# Redesigning a minibinder against a TusA family sulfurtransferase

The starting design is a 70-residue helical minibinder that rests its first and third helices against a TusA family sulfurtransferase from Thalassotalea. All structures and outcomes here come from computation, and none has been measured in an experiment.

Target sequence: MADFLVYDGRNDKCPLPLVTTKLLLKKLASGEKAVVHLKDPGSLADIPAWLQTQRVRICQKTNADASVTLTITKE

Starting design: GEEEDEEYNESIRKAIKLLKKYIKEIAKKKGKKKKKEAEKKIKKIEKAAKGMPKGDITKEIIKITDEILE

Modelled complex:
């Protein structure tokens, strides 16, 4: 069973979601996953842009309530 | 408004708390010198947060986060 970290940041404002995501990614070993839930518009712009500079795979899902769920796999 | 300021301040406090927690892990991996360097940076943010515009505080926190993680 794969272990993964979950961060529900739907009610969090910048800079907390970005700081949290950076720290989560540092804790991941190769092949491990983190799931991040976001709604803050600044975070929705900043976090995916930052993730593109990292050695990760990203799956993005936009939910009915306009929140976004990112599944991040560290390579 | 006062509610927006409170949410922003809470976000800043929580971000600093997370960085302080991470600094404890630095000491285990990289030693006491790296911990002290990171603590100085966090203290600088806490002092600056009281005297800086909100947008500048956010940018400084992100900058220090990157420095600590490097």
């Amino acid at each position: 069973m794969a272990d993964f970290l979950v961060y529900d940041g739907r009610n969090d404002k910048c800079p907390l979601p970005l700081v949290t995501t950076k720290l989560l990614l540092k804790k991941l070993a190769s092949g491990e996953k983190a799931v991040v839930h976001l709604k803050d518009p600044g975070s929705l712009a900043d976090i995916p842009a930052w993730l593109q500079t990292q050695r990760v795979r990203i799956c993005q899902k936009t939910n009915a309530d306009a929140s976004v769920t990112l599944t991040i796999t560290k390579e | 408004g006062e509610e927006e300021d409170e949410e922003y301040n809470e976000s800043i406090r929580k971000a600093i708390k997370l960085l302080k927690k991470y600094i404890k892990e630095i000491a285990k991996k990289k030693g006491k010198k790296k911990k002290k360097e990171a603590e100085k940076k966090i203290k600088k943010i806490e002092k600056a947060a009281k005297g800086m515009p909100k947008g500048d505080i956010t940018k400084e926190i992100i900058k220090i986060t990157d420095e600590i993680l490097e």

The site consists of a target loop carrying Lys13 and Cys14 and the helix that follows, from Pro15 to Lys26. On binder helix 1, Glu7 forms a salt bridge with target Lys13, and Ser11 hydrogen-bonds to that lysine's backbone. Binder Lys14, Ala15, Leu18, Leu19 and Tyr22 follow the target helix across Leu16, Val19, Thr20 and Leu23.

Binder Ile12, Thr58, Ile61 and Ile62 surround target Pro15. Toward the end of helix 3, binder Asp66 pairs with target Lys22 and Leu69 reaches target Lys26. Each trial alters the binder and is compared with the incumbent, the best design so far.

## Trial 1

The changes are Y8K, L18M and D66E. Binder Tyr8 grazes target Cys14, Leu18 lies against target Thr20, and Asp66 pairs with target Lys22.

The modelled interaction is about as strong as before, so the starting design stays. The new lysine meets target Cys14, the methionine extends to target Leu23, and the glutamate keeps the salt bridge. Preserving the chemistry at 18 and 66 probably explains the tolerance.

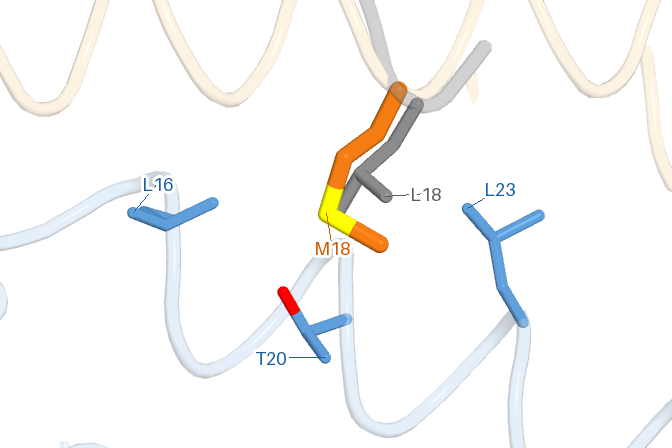
L18M beside target Leu16, Thr20 and Leu23, with the old side chain gray, the new one orange and target residues blue. These views use one predicted model apiece and draw its polar contacts as dashes; only those that persist from model to model count as bonds in the text.

## Trial 2

Next come E7V, K14R and D66K. Binder Glu7 and Asp66 form salt bridges with target Lys13 and Lys22 respectively, while binder Lys14 leans on target Leu16.

This variant is expected to be a weaker binder and is dropped. The arginine gains a salt bridge to target Asp12, but both original bridges vanish. Removing acids from beside the target's lysines, and putting a positive charge in place of one, likely outweighs the gain.

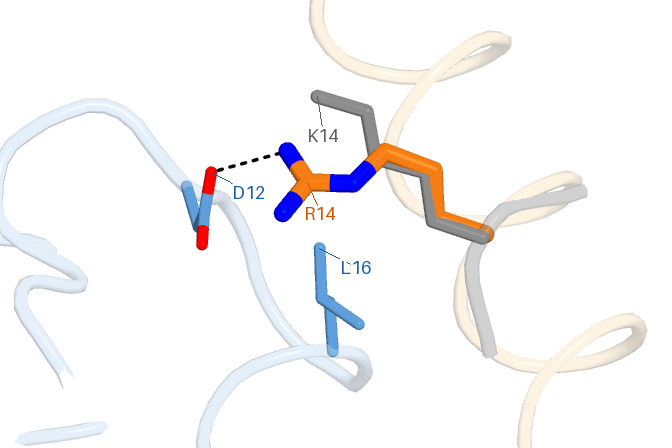
K14R with target Asp12 and Leu16.

## Trial 3

I61L, D66E and L69M all fall on helix 3. Binder Ile61 touches target Pro15, Asp66 pairs with target Lys22, and Leu69 contacts target Lys22, Leu23 and Lys26.

The changes are expected neither to help nor to hurt, and the incumbent stands. The salt bridge survives, and the methionine exchanges target Leu23 for Trp50 while losing the backbone hydrogen bond to target Lys26. Leucine at 61 only skims the proline. Gains and losses appear to balance.

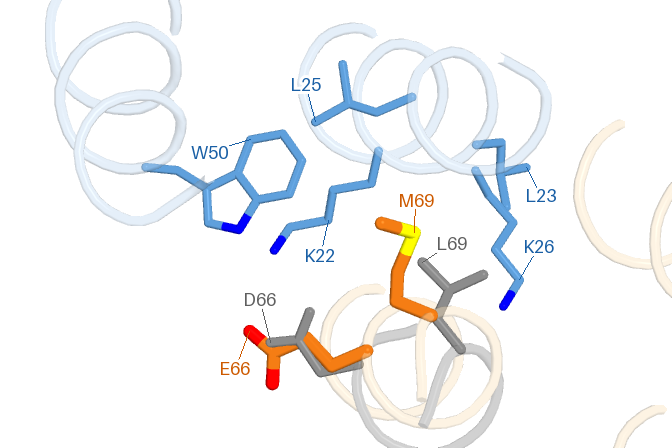
L69M and D66E near target Lys22, Leu23, Lys26 and Trp50.

## Trial 4

This trial combines S11A, A15W and T58L. Binder Ser11 bonds to the target's Lys13 backbone, Ala15 sits against target Leu16 and Val19, and Thr58 meets target Pro15.

The modelled interaction gets much weaker, and the set is rejected. Alanine has no hydroxyl to make the bond. The tryptophan touches target Val19, but binder Ile12, Leu19 and Thr65 lose their contacts, suggesting that its bulk wedges the surfaces apart.

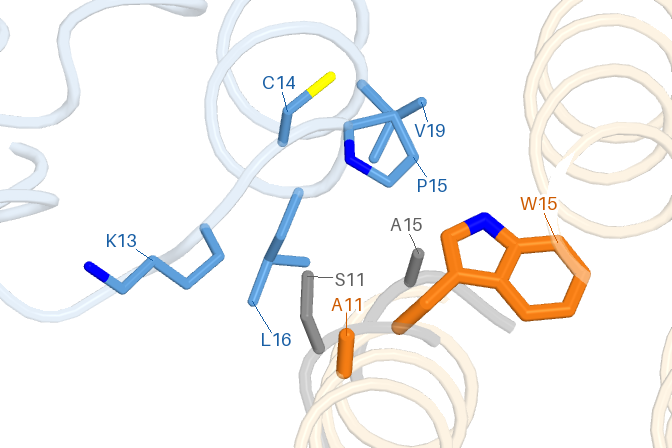
A15W and S11A facing target Lys13, Pro15, Leu16 and Val19.

## Trial 5

The changes are A15R, L19V and T58I. Binder Ala15 and Leu19 both contact target Val19, and Thr58 borders target Pro15.

Together they are expected to hurt badly, so none is kept. The variant cannot be placed reliably on the target, leaving no contacts to interpret. A long, charged arginine may be a poor fit for the nonpolar space that held alanine.

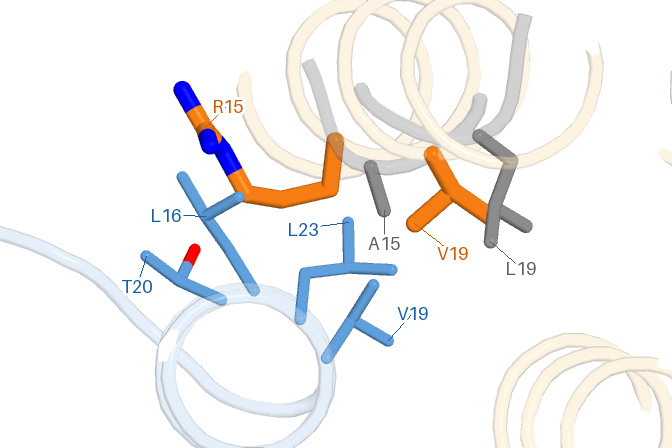
A15R and L19V, overlaid on the earlier design's pose, near target Leu16, Val19, Thr20 and Leu23.

## Trial 6

Here the binder receives I12V, K21N and I61V. Both isoleucines touch target Pro15, while binder Lys21 makes no lasting contact.

The result is expected to be a stronger binder and becomes the incumbent, carrying all three changes forward. Binder Val12 keeps the proline contact, Val61 brushes it, and Asn21 stays clear of the target. Binder Ser11 now bonds to the backbone of target Cys14 and Leu16 as well as Lys13. Smaller side chains may let the loop settle closer, though no change is tested alone.

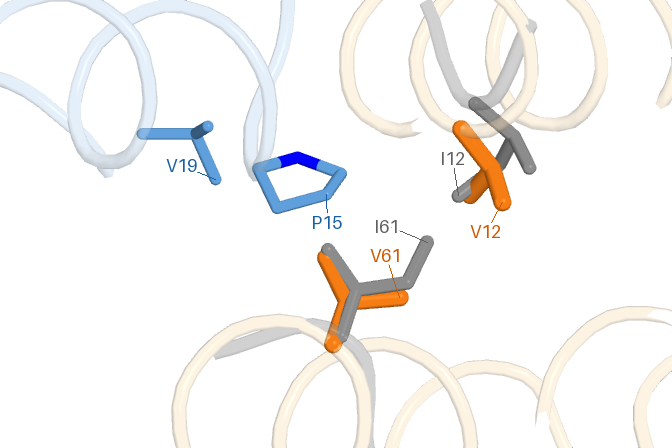
I61V and I12V around target Pro15 and Val19.

## Trial 7

E7Y, S11I and I62V go onto the new incumbent. Binder Glu7 now only grazes target Lys13, Ser11 bonds to the target backbone, and Ile62 rests against target Leu18.

A much weaker binder is expected, and the changes are discarded. Isoleucine at 11 touches target Pro15 but cannot replace the hydrogen bonds, and binder Val12 and Ala15 lose their contacts. The tyrosine meets target Lys13 and the valine still reaches target Leu18, so the missing hydroxyl is the leading suspect.

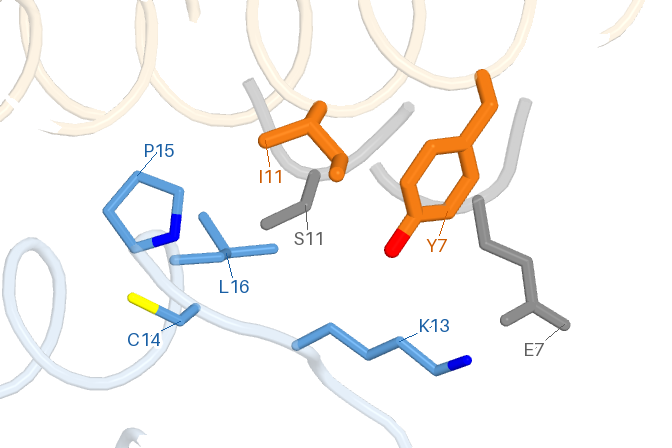
S11I and E7Y beside target Lys13, Cys14, Pro15 and Leu16.

## Trial 8

This trial makes E7N, L19F and Y22F. Binder Glu7 skims target Lys13, Leu19 contacts target Val19, and Tyr22 lies on target Leu23.

The set is expected to hurt severely and is not retained. Both phenylalanines reach further, adding target Leu23 from position 19 and target Lys26 and Lys27 from 22. However, the asparagine loses touch, and binder Ser11 and Ala15 shed contacts. The larger residue at 19 may tilt helix 1 away from the loop.

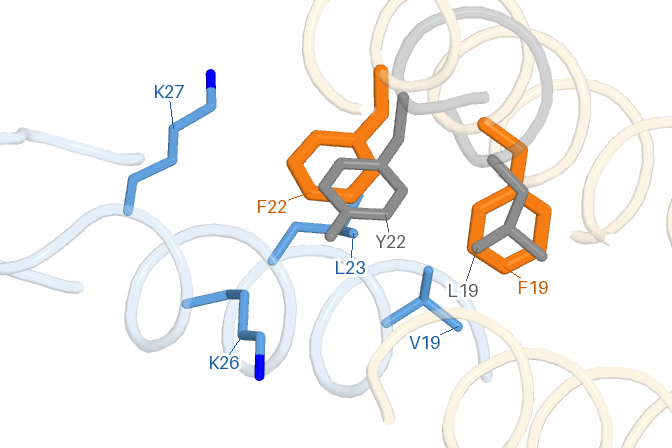
Y22F and L19F with target Val19, Leu23, Lys26 and Lys27.

## Trial 9

K14R, L18D and Y22E run along helix 1. Binder Lys14 touches target Leu16, Leu18 covers target Thr20 and Leu23, and Tyr22 also meets that leucine.

The modelled interaction gets weaker, leaving the incumbent in place. Arginine again pairs with target Asp12 and the glutamate still touches target Leu23, but the aspartate makes only glancing contact. Two acids are probably poor cover for this largely nonpolar stretch.

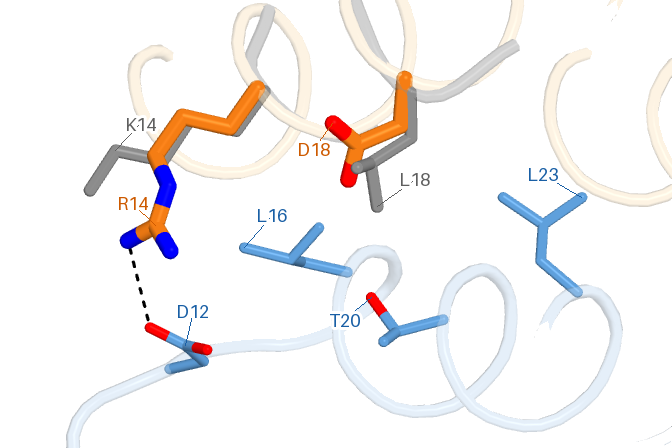
L18D and K14R near target Asp12, Leu16, Thr20 and Leu23.

## Trial 10

The changes are E7N, S11K and I62T. Binder Glu7 lightly touches target Lys13, Ser11 bonds to the target backbone, and Ile62 contacts target Leu18.

This variant is expected to be a far weaker binder and is set aside. The lysine reaches the target's Asn11 backbone and Asp12, abandoning the serine's bonds. The threonine only brushes target Leu18, and the asparagine has no partner. A new salt bridge apparently cannot make up for these losses.

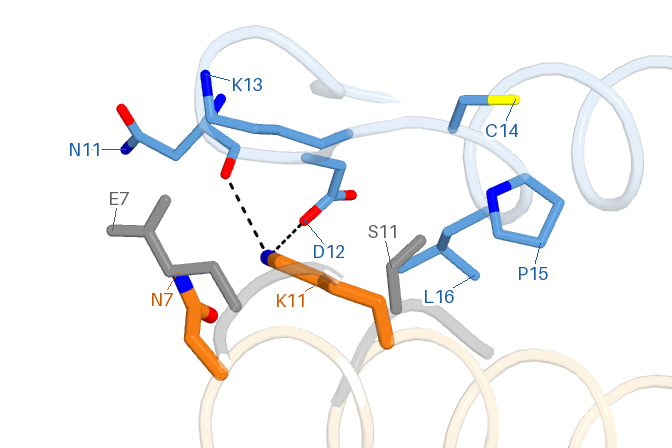
S11K and E7N beside target Asn11, Asp12, Lys13 and Leu16.

## Trial 11

E7N comes with K14E and L69G. Binder Glu7 grazes target Lys13, and Lys14 leans on target Leu16. Binder Leu69 contacts target Lys22 and Leu23, with a backbone hydrogen bond to Lys26.

The modelled interaction weakens sharply, so nothing carries forward. The glutamate keeps the leucine contact and the asparagine makes none, while glycine retains only a faint touch on target Lys26. Lacking a side chain and favoring helices poorly, glycine plausibly loosens this end of the interface.

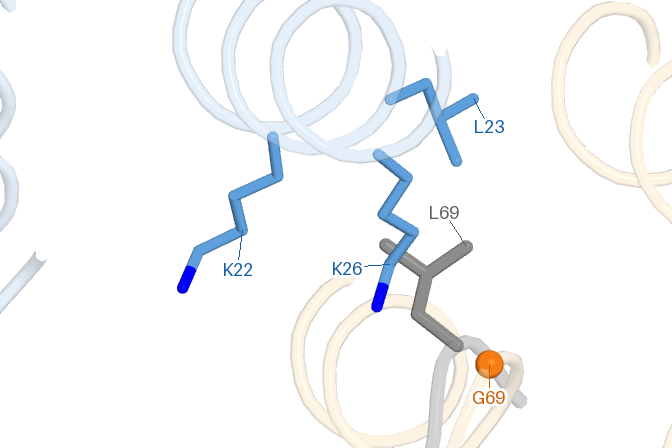
L69G opposite target Lys22, Leu23 and Lys26.

## Trial 12

Next are S11T, L19F and L69R. Binder Ser11 bonds to the target backbone, Leu19 meets target Val19, and Leu69 lies against target Lys22 and Leu23.

These are expected to hurt greatly, and the incumbent remains. Threonine keeps a hydroxyl yet loses the hydrogen bonds, perhaps because its methyl crowds the loop. Phenylalanine again adds target Leu23 as binder Ala15 loses contact. The arginine hardly reaches target Lys26, whose charge may repel it.

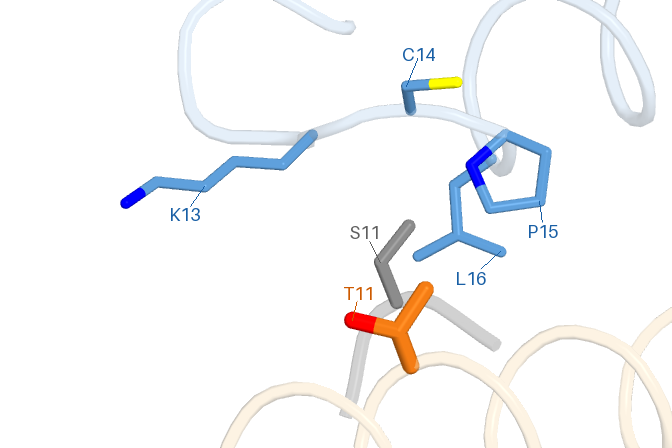
S11T with target Lys13, Cys14, Pro15 and Leu16.

## Trial 13

This trial introduces S11K, V12I and I62P. Binder Ser11 bonds to the target backbone, Val12 touches target Pro15, and Ile62 meets target Leu18.

The modelled interaction becomes far weaker, and the variant is dropped. Lysine again turns to target Asn11 and Asp12. Positions 12 and 62 keep their partners, but proline lacks the amide hydrogen a helix needs. A distorted helix 3 could compound the loss of the serine's bonds.

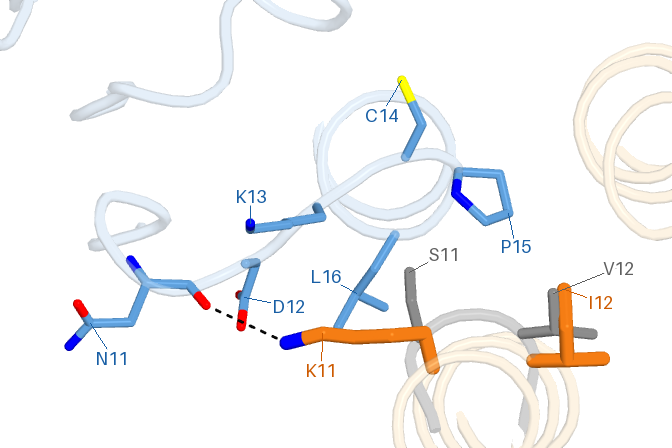
S11K and V12I near target Asn11, Asp12, Pro15 and Leu16.

## Trial 14

The changes are Y8F, A15S and A48L. Binder Tyr8 brushes target Cys14 and Pro15, Ala15 contacts target Leu16 and Val19, and Ala48 lies in a loop off the interface.

The combination is expected to help, and all three enter the incumbent. Phenylalanine settles against target Pro15, serine keeps the contact with target Val19, and the leucine does not engage the target. Better nonpolar cover for the proline is a plausible reason, although the credit cannot be assigned to one change.

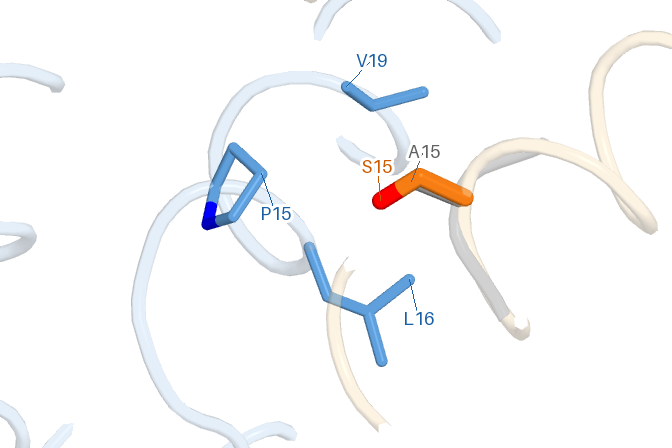
A15S beside target Pro15, Leu16 and Val19.

## Trial 15

E3G, D5E and E70A alter acidic residues near the binder's ends, none in sustained contact with the target.

The modelled interaction is essentially unchanged, so the incumbent is kept. The replacements also stay off the target, which probably explains the lack of effect.

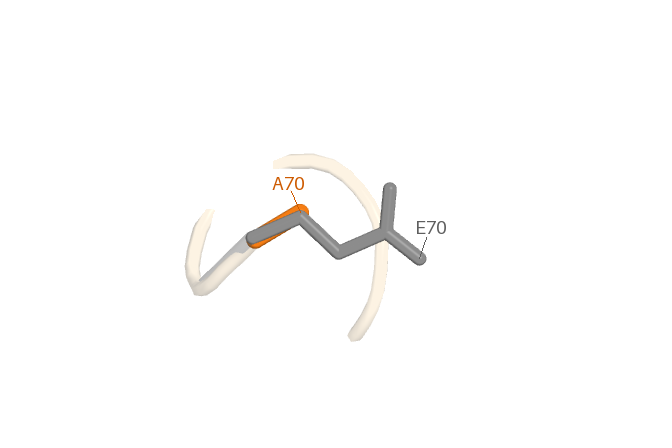
E70A, with no target residue near enough to be drawn.

## Trial 16

Here the changes are S11E, K14M and T58V. Binder Ser11 bonds to the target backbone, Lys14 touches target Leu16, and Thr58 skims target Cys14 and Pro15.

The variant is expected to be a weaker binder and is not adopted. Methionine keeps the leucine contact, and valine sits more firmly on the proline. The glutamate bonds only to the target's Lys13 backbone and approaches target Asp12, so lost bonds and charge repulsion are likely costs.

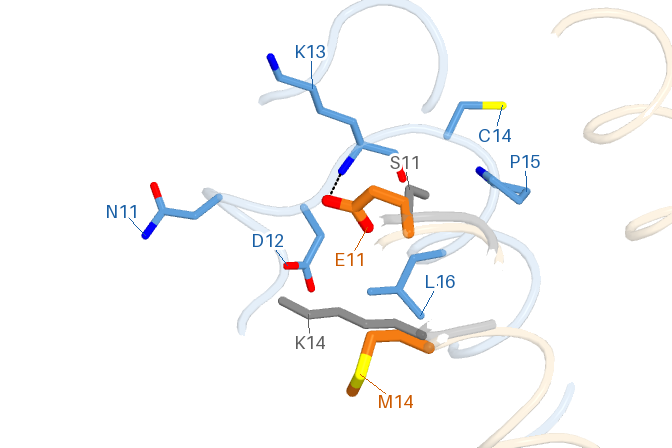
S11E and K14M with target Asp12, Lys13 and Leu16.

## Trial 17

This trial applies E7K, F8Y and I62N. Binder Glu7 grazes target Lys13, Phe8 rests on target Pro15, and Ile62 contacts target Leu18.

The changes are expected to hurt considerably and are rejected. The lysine makes no contact, the tyrosine gives up the proline, and the asparagine only brushes its target neighbors. Polar groups seem ill suited to covering the target's Pro15 and Leu18.

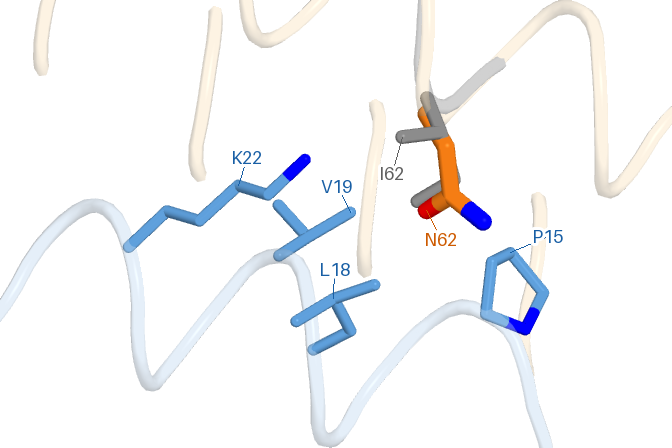
I62N among target Pro15, Leu18, Val19 and Lys22.

## Trial 18

The changes are S11K, S15I and T65Y. Binder Ser11 bonds to the target backbone, Ser15 touches target Val19, and Thr65 skims target Val19 and Lys22.

The modelled interaction gets much weaker, and the incumbent holds. Lysine bonds only to the target's Cys14 backbone. Isoleucine and tyrosine both meet target Val19, the tyrosine also bonding to its backbone, but binder Val12, Leu19 and Val61 lose contact. The added bulk probably pushes the surfaces apart.

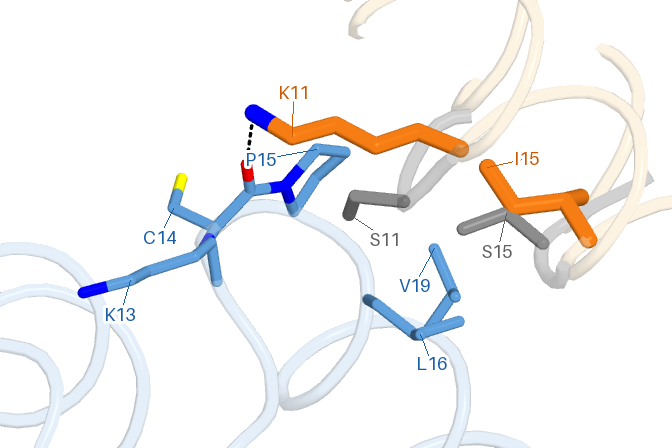
S11K and S15I near target Cys14, Pro15, Leu16 and Val19.

## The best design

The overall best is the trial 14 design, carrying Y8F, I12V, A15S, K21N, A48L and I61V. Its interface is modelled with confidence, and it is expected to be a stronger binder than the start.

Final design: GEEEDEEFNESVRKSIKLLKNYIKEIAKKKGKKKKKEAEKKIKKIEKLAKGMPKGDITKEVIKITDEILE

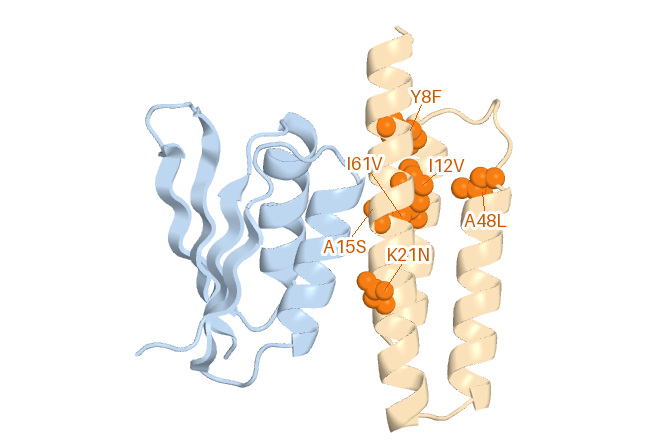
The final complex, with the target pale blue, the binder pale orange and side chains that differ from the start as orange spheres.

## What this target wants

The predictions favor a close fit around the turn leading into the target helix. Binder Ser11 appears central, bonding to the backbone of target Lys13, Cys14 and Leu16. Every variant replacing it is expected to bind more weakly, although each carries other changes. Binder position 15, facing target Val19, favors small alanine or serine over tryptophan, arginine or isoleucine.

Around target Pro15, the favored binder arrangement is Phe8 with compact valines at 12 and 61. Binder Ile62 covers target Leu18, and no variant with valine, threonine, asparagine or proline there matches it. Along the target helix, the predictions favor binder Lys14, Leu19 and Tyr22, with leucine or methionine at 18 and 69 and an acid at 66 opposite target Lys22. Binder Glu7 and Thr58 are reasonable to keep, though their roles are unresolved.

They disfavor bulk at binder positions 11, 15 and 19, acids over the target's nonpolar patch, positive charges facing its lysines, and glycine or proline at the contact positions of helix 3. Extra contacts are not expected to help when they come at the cost of this close fit.